A nanobody against a CopY family transcriptional regulator

A lysine stood out on the target's surface: the starting nanobody laid two aromatic side chains against it, paired its charge with a glutamate and hydrogen-bonded to its backbone. The target was a CopY family transcriptional regulator from unclassified Candidatus Melainabacteria. All structures and binding outcomes here were predicted by computation, and none came from an experiment.

Target sequence: MNTKQGNLENIILNALWNLEENYHEEINVANIQFKINVNNKKWAYTTVKTVLDRLVEKKLVTRVKQGKKYCYRSKISRESAGETAIKNLLKRYYNDNFSEFLRAIEKVKDENLLVTTR

Starting nanobody: QVQLQESGGGLVQPGGSLRLSCAASGSTSSIYTMGWYRQVPGKERELVATINTYGRTLFADSARGRFTISRGNAKNTVYLQMNNLKPEDTAVYYCWSFSGSWSYRETWGQGTQVTVSS

Predicted structure:
Amino acid sequence: MNTKQGNLENIILNALWNLEENYHEEINVANIQFKINVNNKKWAYTTVKTVLDRLVEKKLVTRVKQGKKYCYRSKISRESAGETAIKNLLKRYYNDNFSEFLRAIEKVKDENLLVTTR
Amino acid sequence: QVQLQESGGGLVQPGGSLRLSCAASGSTSSIYTMGWYRQVPGKERELVATINTYGRTLFADSARGRFTISRGNAKNTVYLQMNNLKPEDTAVYYCWSFSGSWSYRETWGQGTQVTVSS
């Protein structure tokens, strides 16, 4: 998988969760595009729609037509996706060894505290 | 694992109302989205409504304005209030939930028949 394509999927999912947490209206492609086009990012509407529809094909996002536009909802929570990502890291890089994983977390925590206190 | 149990279907006259209930049991902490699909014989299941843990909903056009969806206090029960029922609402209604913590999983109830007929 191309890491840029996977990265945009995560960016879109994070935008979708943020909108679901804070926004009561239906969420369409334009809403997601607006949310992710910050800090000099300029994703095209068609690119956002293509990736979002790919998330629908992966069954991570629900799509429904309302009038002339599609509206979207995530199927999974941010927490569940985070838990899956943690478990994948444990398997991929730590051979399911929790002790090694926790040590890595401590190293990352110590580095982050040093950066944060500066 | 998640198990879903529906109730509340039946026979009703046009213009009438029914309330469907669905209780989830088992590993429910990873359920972000629950909802209802319906199926007419010979056709594919179609979305009716979904609701997430933040109470954000998504409705098919056929259900908007006539149906409401809600989640119980513990968020393990979902309700579909169906008002102003029409003969075209006749279908088997399936409760649906999605969890993605370890692996992608859709869970379906066994279905409850709704029949709108004079």

Numbering runs sequentially along each chain and follows no antibody scheme. The lysine was target K75, in a stretch covered by the binder's CDR1 and CDR3. CDR2 lay along the target strands carrying V64 and R73 and reached an acidic patch running from target E20 to E25.

The variant with R56→L, F98→V, W102→Y and R105→E was predicted to be a better binder than the starting design. In CDR2, R56 had hydrogen-bonded to the backbone of target E20 and E21, whereas leucine packed broadly against target E20, Y23, H24, E25 and R73. Despite its charge, this patch seemed to offer useful nonpolar surface. In CDR3, V98 gave up most of the phenylalanine's packing, Y102 met target S80 and T84 instead of K87, and position 105 made no lasting contact either way. No substitution could be credited alone, and all four passed into the template, the best design so far on which each variant was built.

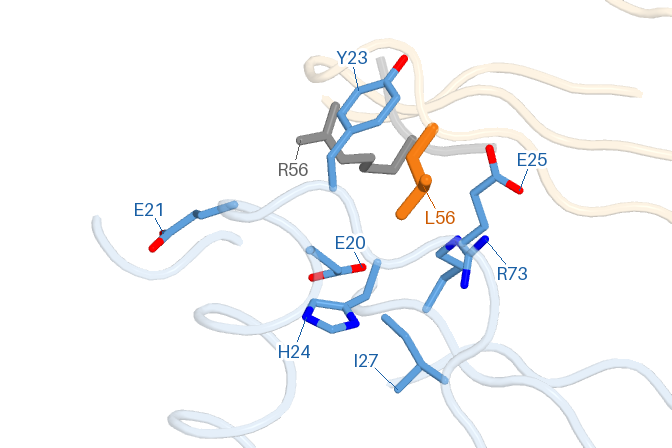
R56→L beside target E20, Y23, H24, E25 and R73, with the old side chain gray, the new one orange and target residues blue. Dashes in these pictures mark polar contacts in a single prediction; the text follows the consensus of the predictions, so the two can differ.

Variant G55→I with F59→V behaved as a compromised binder in the prediction. Position 55 stayed off the target, and position 59 kept its backbone hydrogen bond to target Q66. Bonds from binder R64 to target Q66 and binder G100 to target S77 disappeared, suggesting an indirect effect of these CDR2 changes.

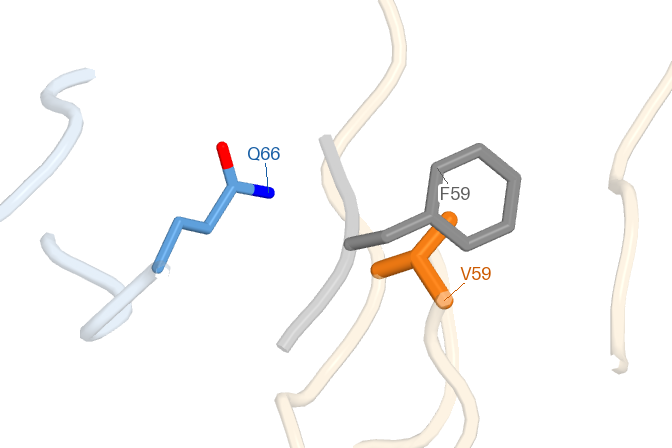
F59→V beside target Q66.

With Y32→M, W96→D, V98→Q and G100→M, predicted binding weakened sharply. In the template, Y32 of CDR1 had lain along target S74 through S77, and the backbone of binder G100 had bonded to target S77 and S80. The variant could not be placed reliably, so I could not tell which change mattered.

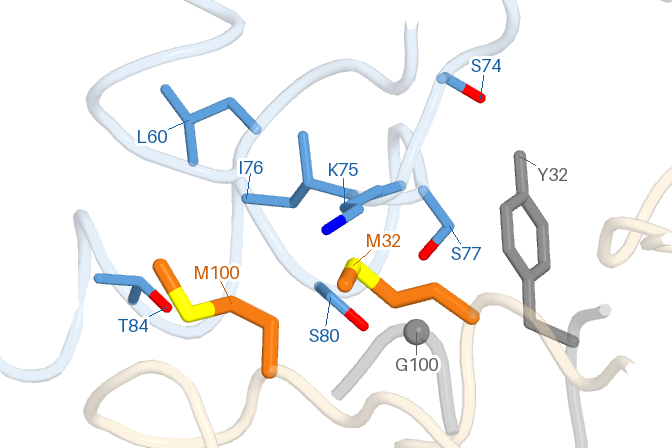
Y32→M and G100→M with target S74, K75, I76, S77 and S80.

Under Y54→R, L56→R, V98→F and Y102→F, computed affinity fell steeply. R54 only grazed target E21, where tyrosine had packed against both E20 and E21, and R56 lacked the leucine's contacts with target Y23 and E25. F98 gained packing and F102 shifted to target K87, but binder G100 lost its bonds to target S77. Positive charge facing the acidic patch apparently did not make up for a poorer fit.

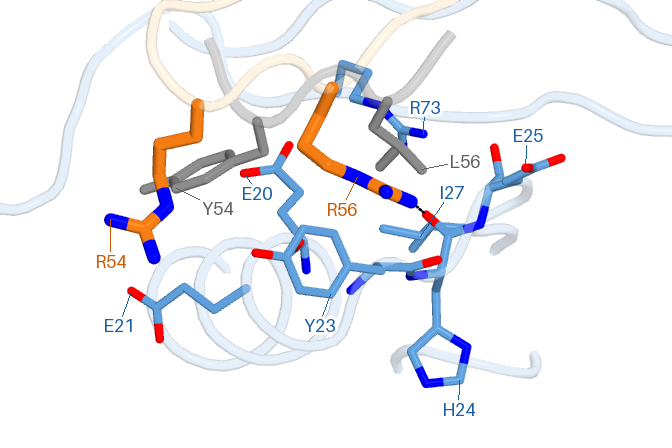
L56→R and Y54→R with target E20, E21, Y23, H24 and E25.

The variant combining Y32→H, G55→V, Y102→S and Y104→I was modelled as a far worse binder than the template. It removed three tyrosines that touched the target, including Y104 against target L60 and I76. Losing so much ring surface was a plausible cause, but there was no trustworthy complex to inspect.

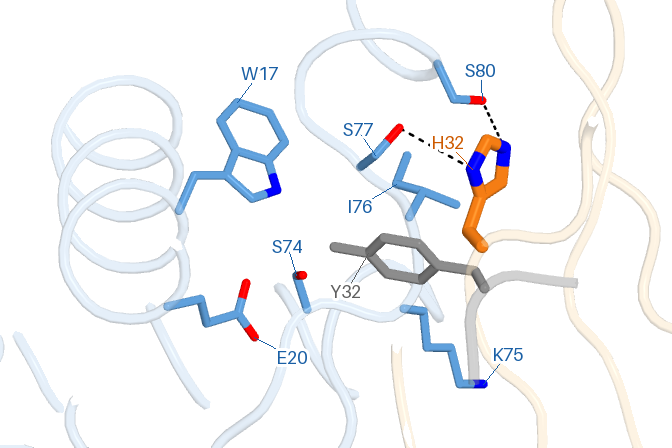
Y32→H with target E20 and S74 through S77.

Variant G100→V with E106→D came out as an improved binder in the calculation. Valine traded the glycine's backbone hydrogen bonds for packing against target S80, while the shorter aspartate kept the salt bridge to target K75. Elsewhere, binder Y32 switched its hydrogen bond from target S74 to E20, and binder Y54 reached target Y23. The gain may have come from this wider resettling, and both substitutions joined the template.

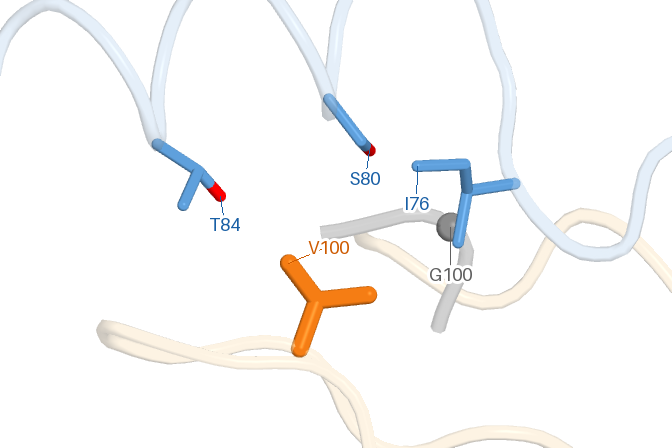
G100→V near target I76, S80 and T84, with the old binder laid onto the new pose.

With L56→G and V100→G, modelled binding became much weaker. G56 merely brushed target R73, giving up all the leucine's packing on the acidic patch, while G100 recovered backbone bonds to target S77 and S80. Since glycine at 100 had served in the previous template, I suspected the missing leucine accounted for much of the drop.

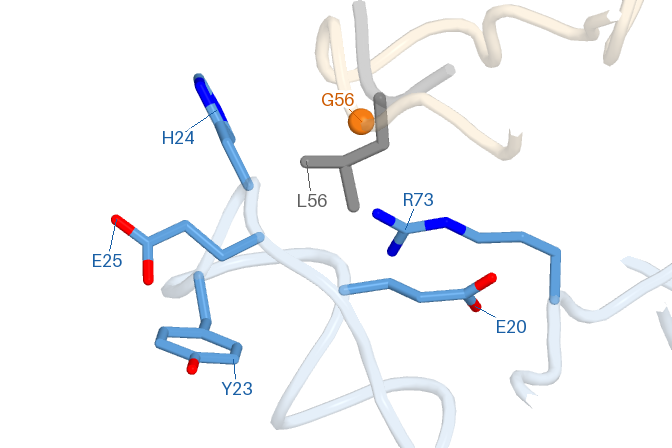
L56→G with target E20, Y23, H24, E25 and R73.

Under Y32→F, Y54→F, L56→P and S101→Y, expected affinity dropped a long way. F32 still packed but had no hydroxyl to offer target E20. F54 kept its packing only on target E21, though its backbone bonded to Y23, and P56 lost target H24 and E25. Y101 added contact with target K87, apparently too little to compensate. Proline may also have strained CDR2.

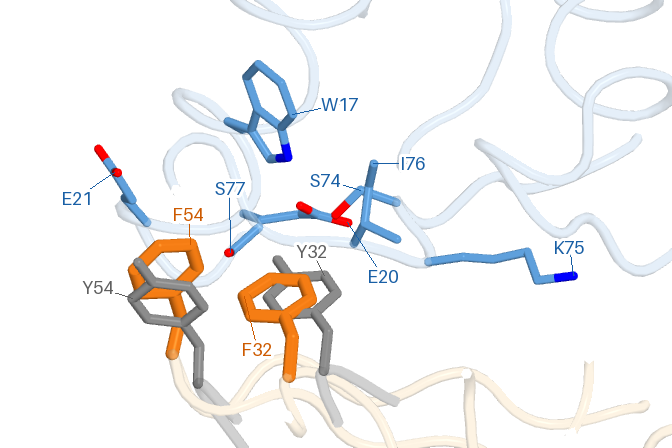
Y32→F and Y54→F with target W17, E20, E21 and S74 through S77.

The Y54→K, L56→D, T57→Y and F59→S variant was predicted to bind far worse than the template. No dependable pose emerged. Positions 57 and 59 had bound through their backbones, so the likelier trouble was replacing two packing side chains with charged ones, especially an aspartate near target E20 and E25.

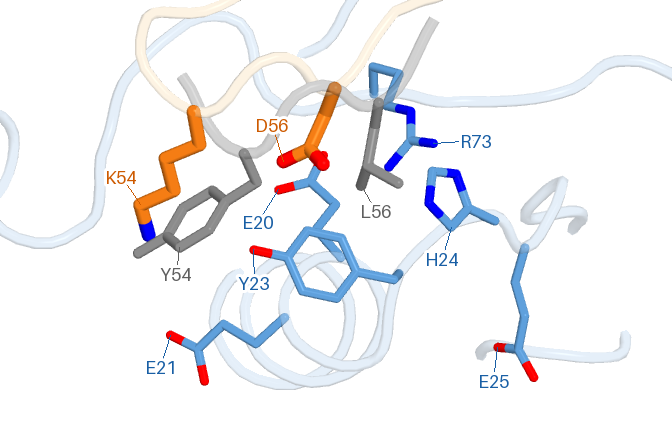
L56→D and Y54→K with target E20, E21, Y23, H24 and E25.

Variant Y54→D with L58→M behaved as a weaker binder in the model. Methionine retained the leucine's contacts on the target strands and added target R63 and Y72. D54, however, let go of target E20, E21 and Y23, as one might expect of a short acid facing glutamates. That loss probably outweighed any benefit from the methionine.

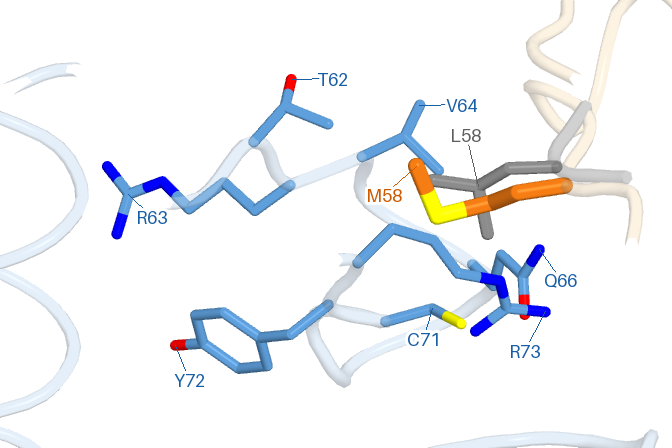
L58→M with target R63, V64, C71, Y72 and R73.

With Y102→K and S103→A, computed binding weakened. In this template, Y102 rested against target K87 and K91 and made a backbone hydrogen bond to target N88. Lysine held none of these contacts, perhaps repelled by the like charges on that helix. S103 had only skimmed target T84, so it had less to lose.

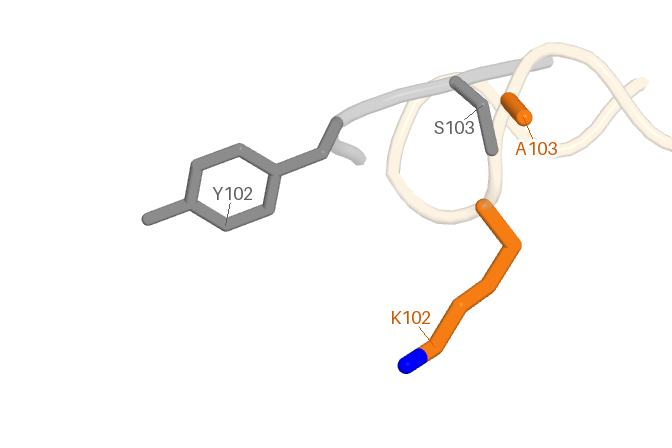
Y102→K and S103→A, with the old binder laid onto the new pose and no target residue near enough to draw.

Under Y32→L and Y102→N, predicted affinity went down greatly. L32 touched target I76 and S80 but lost S74, S77 and the hydrogen bond to E20, while N102 left the helix. Binder Y54 and L56 also shed contacts, suggesting that the disturbance spread into CDR2.

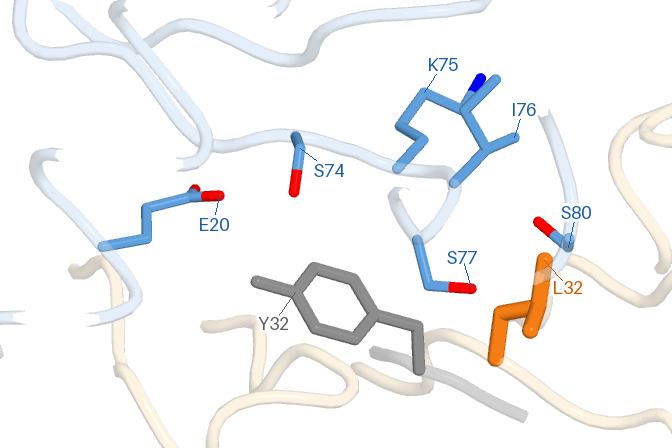
Y32→L with target E20, S74, I76, S77 and S80.

The variant carrying Y54→H, L56→I, Y102→L and D106→E was computed to be a much poorer binder than the template. Its placement was too uncertain for contacts to explain this. Glutamate at 106 had paired with target K75 before, which made the other three substitutions the stronger suspects.

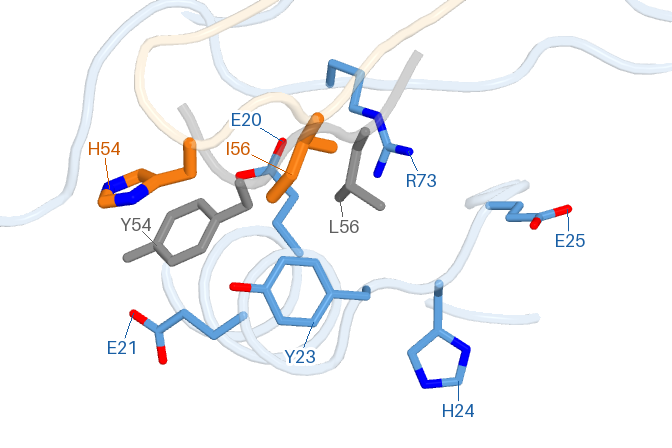
L56→I and Y54→H with target E20, E21, Y23, H24 and E25.

Variant Y54→G, L56→I, V98→Y and Y102→V behaved as a severely compromised binder in the prediction. G54 and V102 made no stable contact, and I56 reached only target E20 and R73, perhaps because isoleucine branches closer to the backbone. Y98 added packing on target K59 and I76 and a hydrogen bond to the K59 backbone, without rescuing the variant.

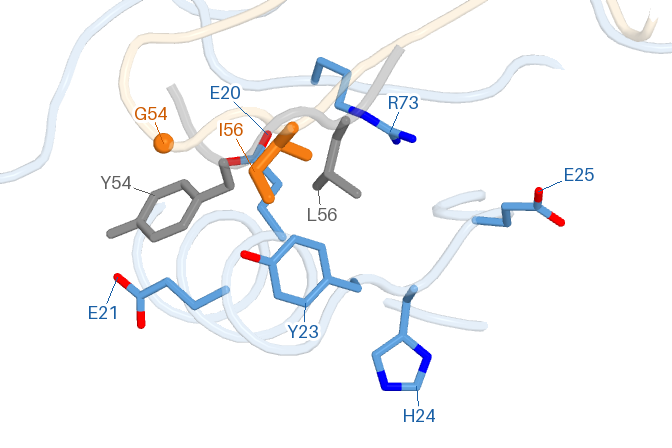
L56→I and Y54→G with target E20, E21, Y23 and R73.

With S101→A and S103→H, modelled binding declined. A101 preserved the backbone hydrogen bond to target T84, and H103 lost only a glancing touch on the same residue. The contacts did not explain the result.

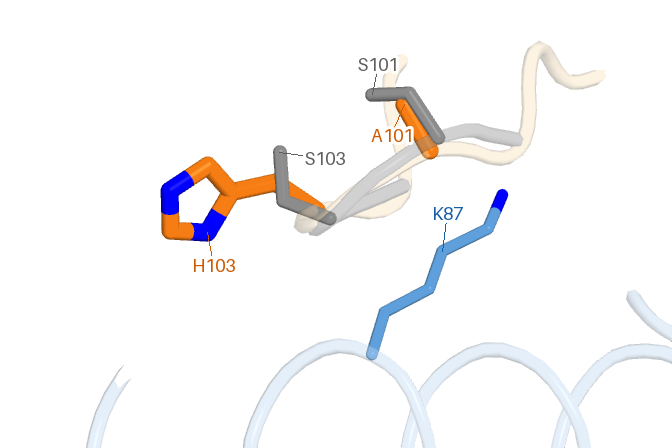
S101→A and S103→H near target K87.

Under Y54→F, T57→N, Y104→N and D106→G, expected affinity fell heavily. G106 could form no salt bridge with target K75. N104 kept target L60 and bonded to the backbone of target K58, but no longer covered I76 and T84. F54 lost target Y23, while N57 retained the backbone bond to target R73. The two CDR3 losses seemed the likeliest cause, though neither was tested alone.

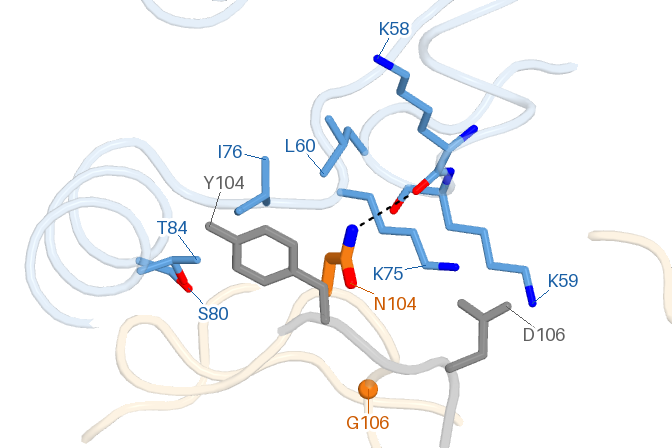
Y104→N and D106→G with target K58, L60, K75, I76 and T84.

The best design overall carried R56→L, F98→V, G100→V, W102→Y, R105→E and E106→D, and was predicted to bind far better than the starting nanobody, with a confidently modelled interface.

Final nanobody: QVQLQESGGGLVQPGGSLRLSCAASGSTSSIYTMGWYRQVPGKERELVATINTYGLTLFADSARGRFTISRGNAKNTVYLQMNNLKPEDTAVYYCWSVSVSYSYEDTWGQGTQVTVSS

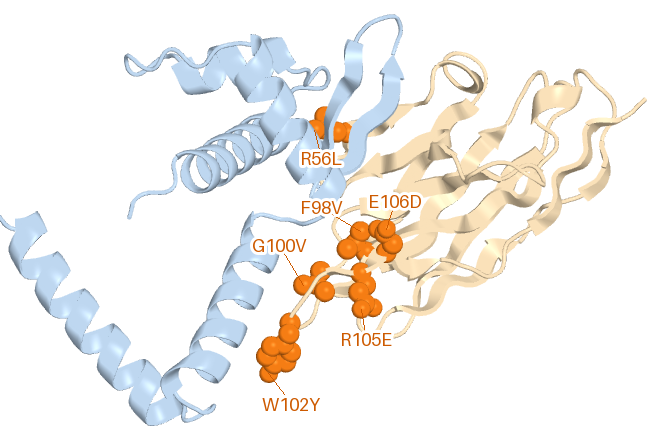
The whole final complex, with the target pale blue, the binder pale orange and side chains that differ from the start as orange spheres.

Because substitutions always came in groups, the preferences at single positions remained inferences. At the target's acidic patch, the predictions favored close packing, with tyrosine at binder position 54 and leucine at 56. They favored tyrosine at binder 32 as well, its ring along target S74, I76 and S77 and its hydroxyl reaching E20. Binder L58 and the backbones of 57 and 59 held the target strands. In CDR3, the favored arrangement put valine at 100 against target S80, tyrosine at 102 against target K87 and K91, tyrosine at 104 over target L60 and I76, and an acid at 106 paired with target K75, which binder W96 and V98 also contacted.

The predictions went against variants that replaced those tyrosines, put charges or glycine at binder 54 or 56, set a lysine opposite the target's basic helix, or removed the acid at binder 106. Extra contacts elsewhere did not make up for such losses.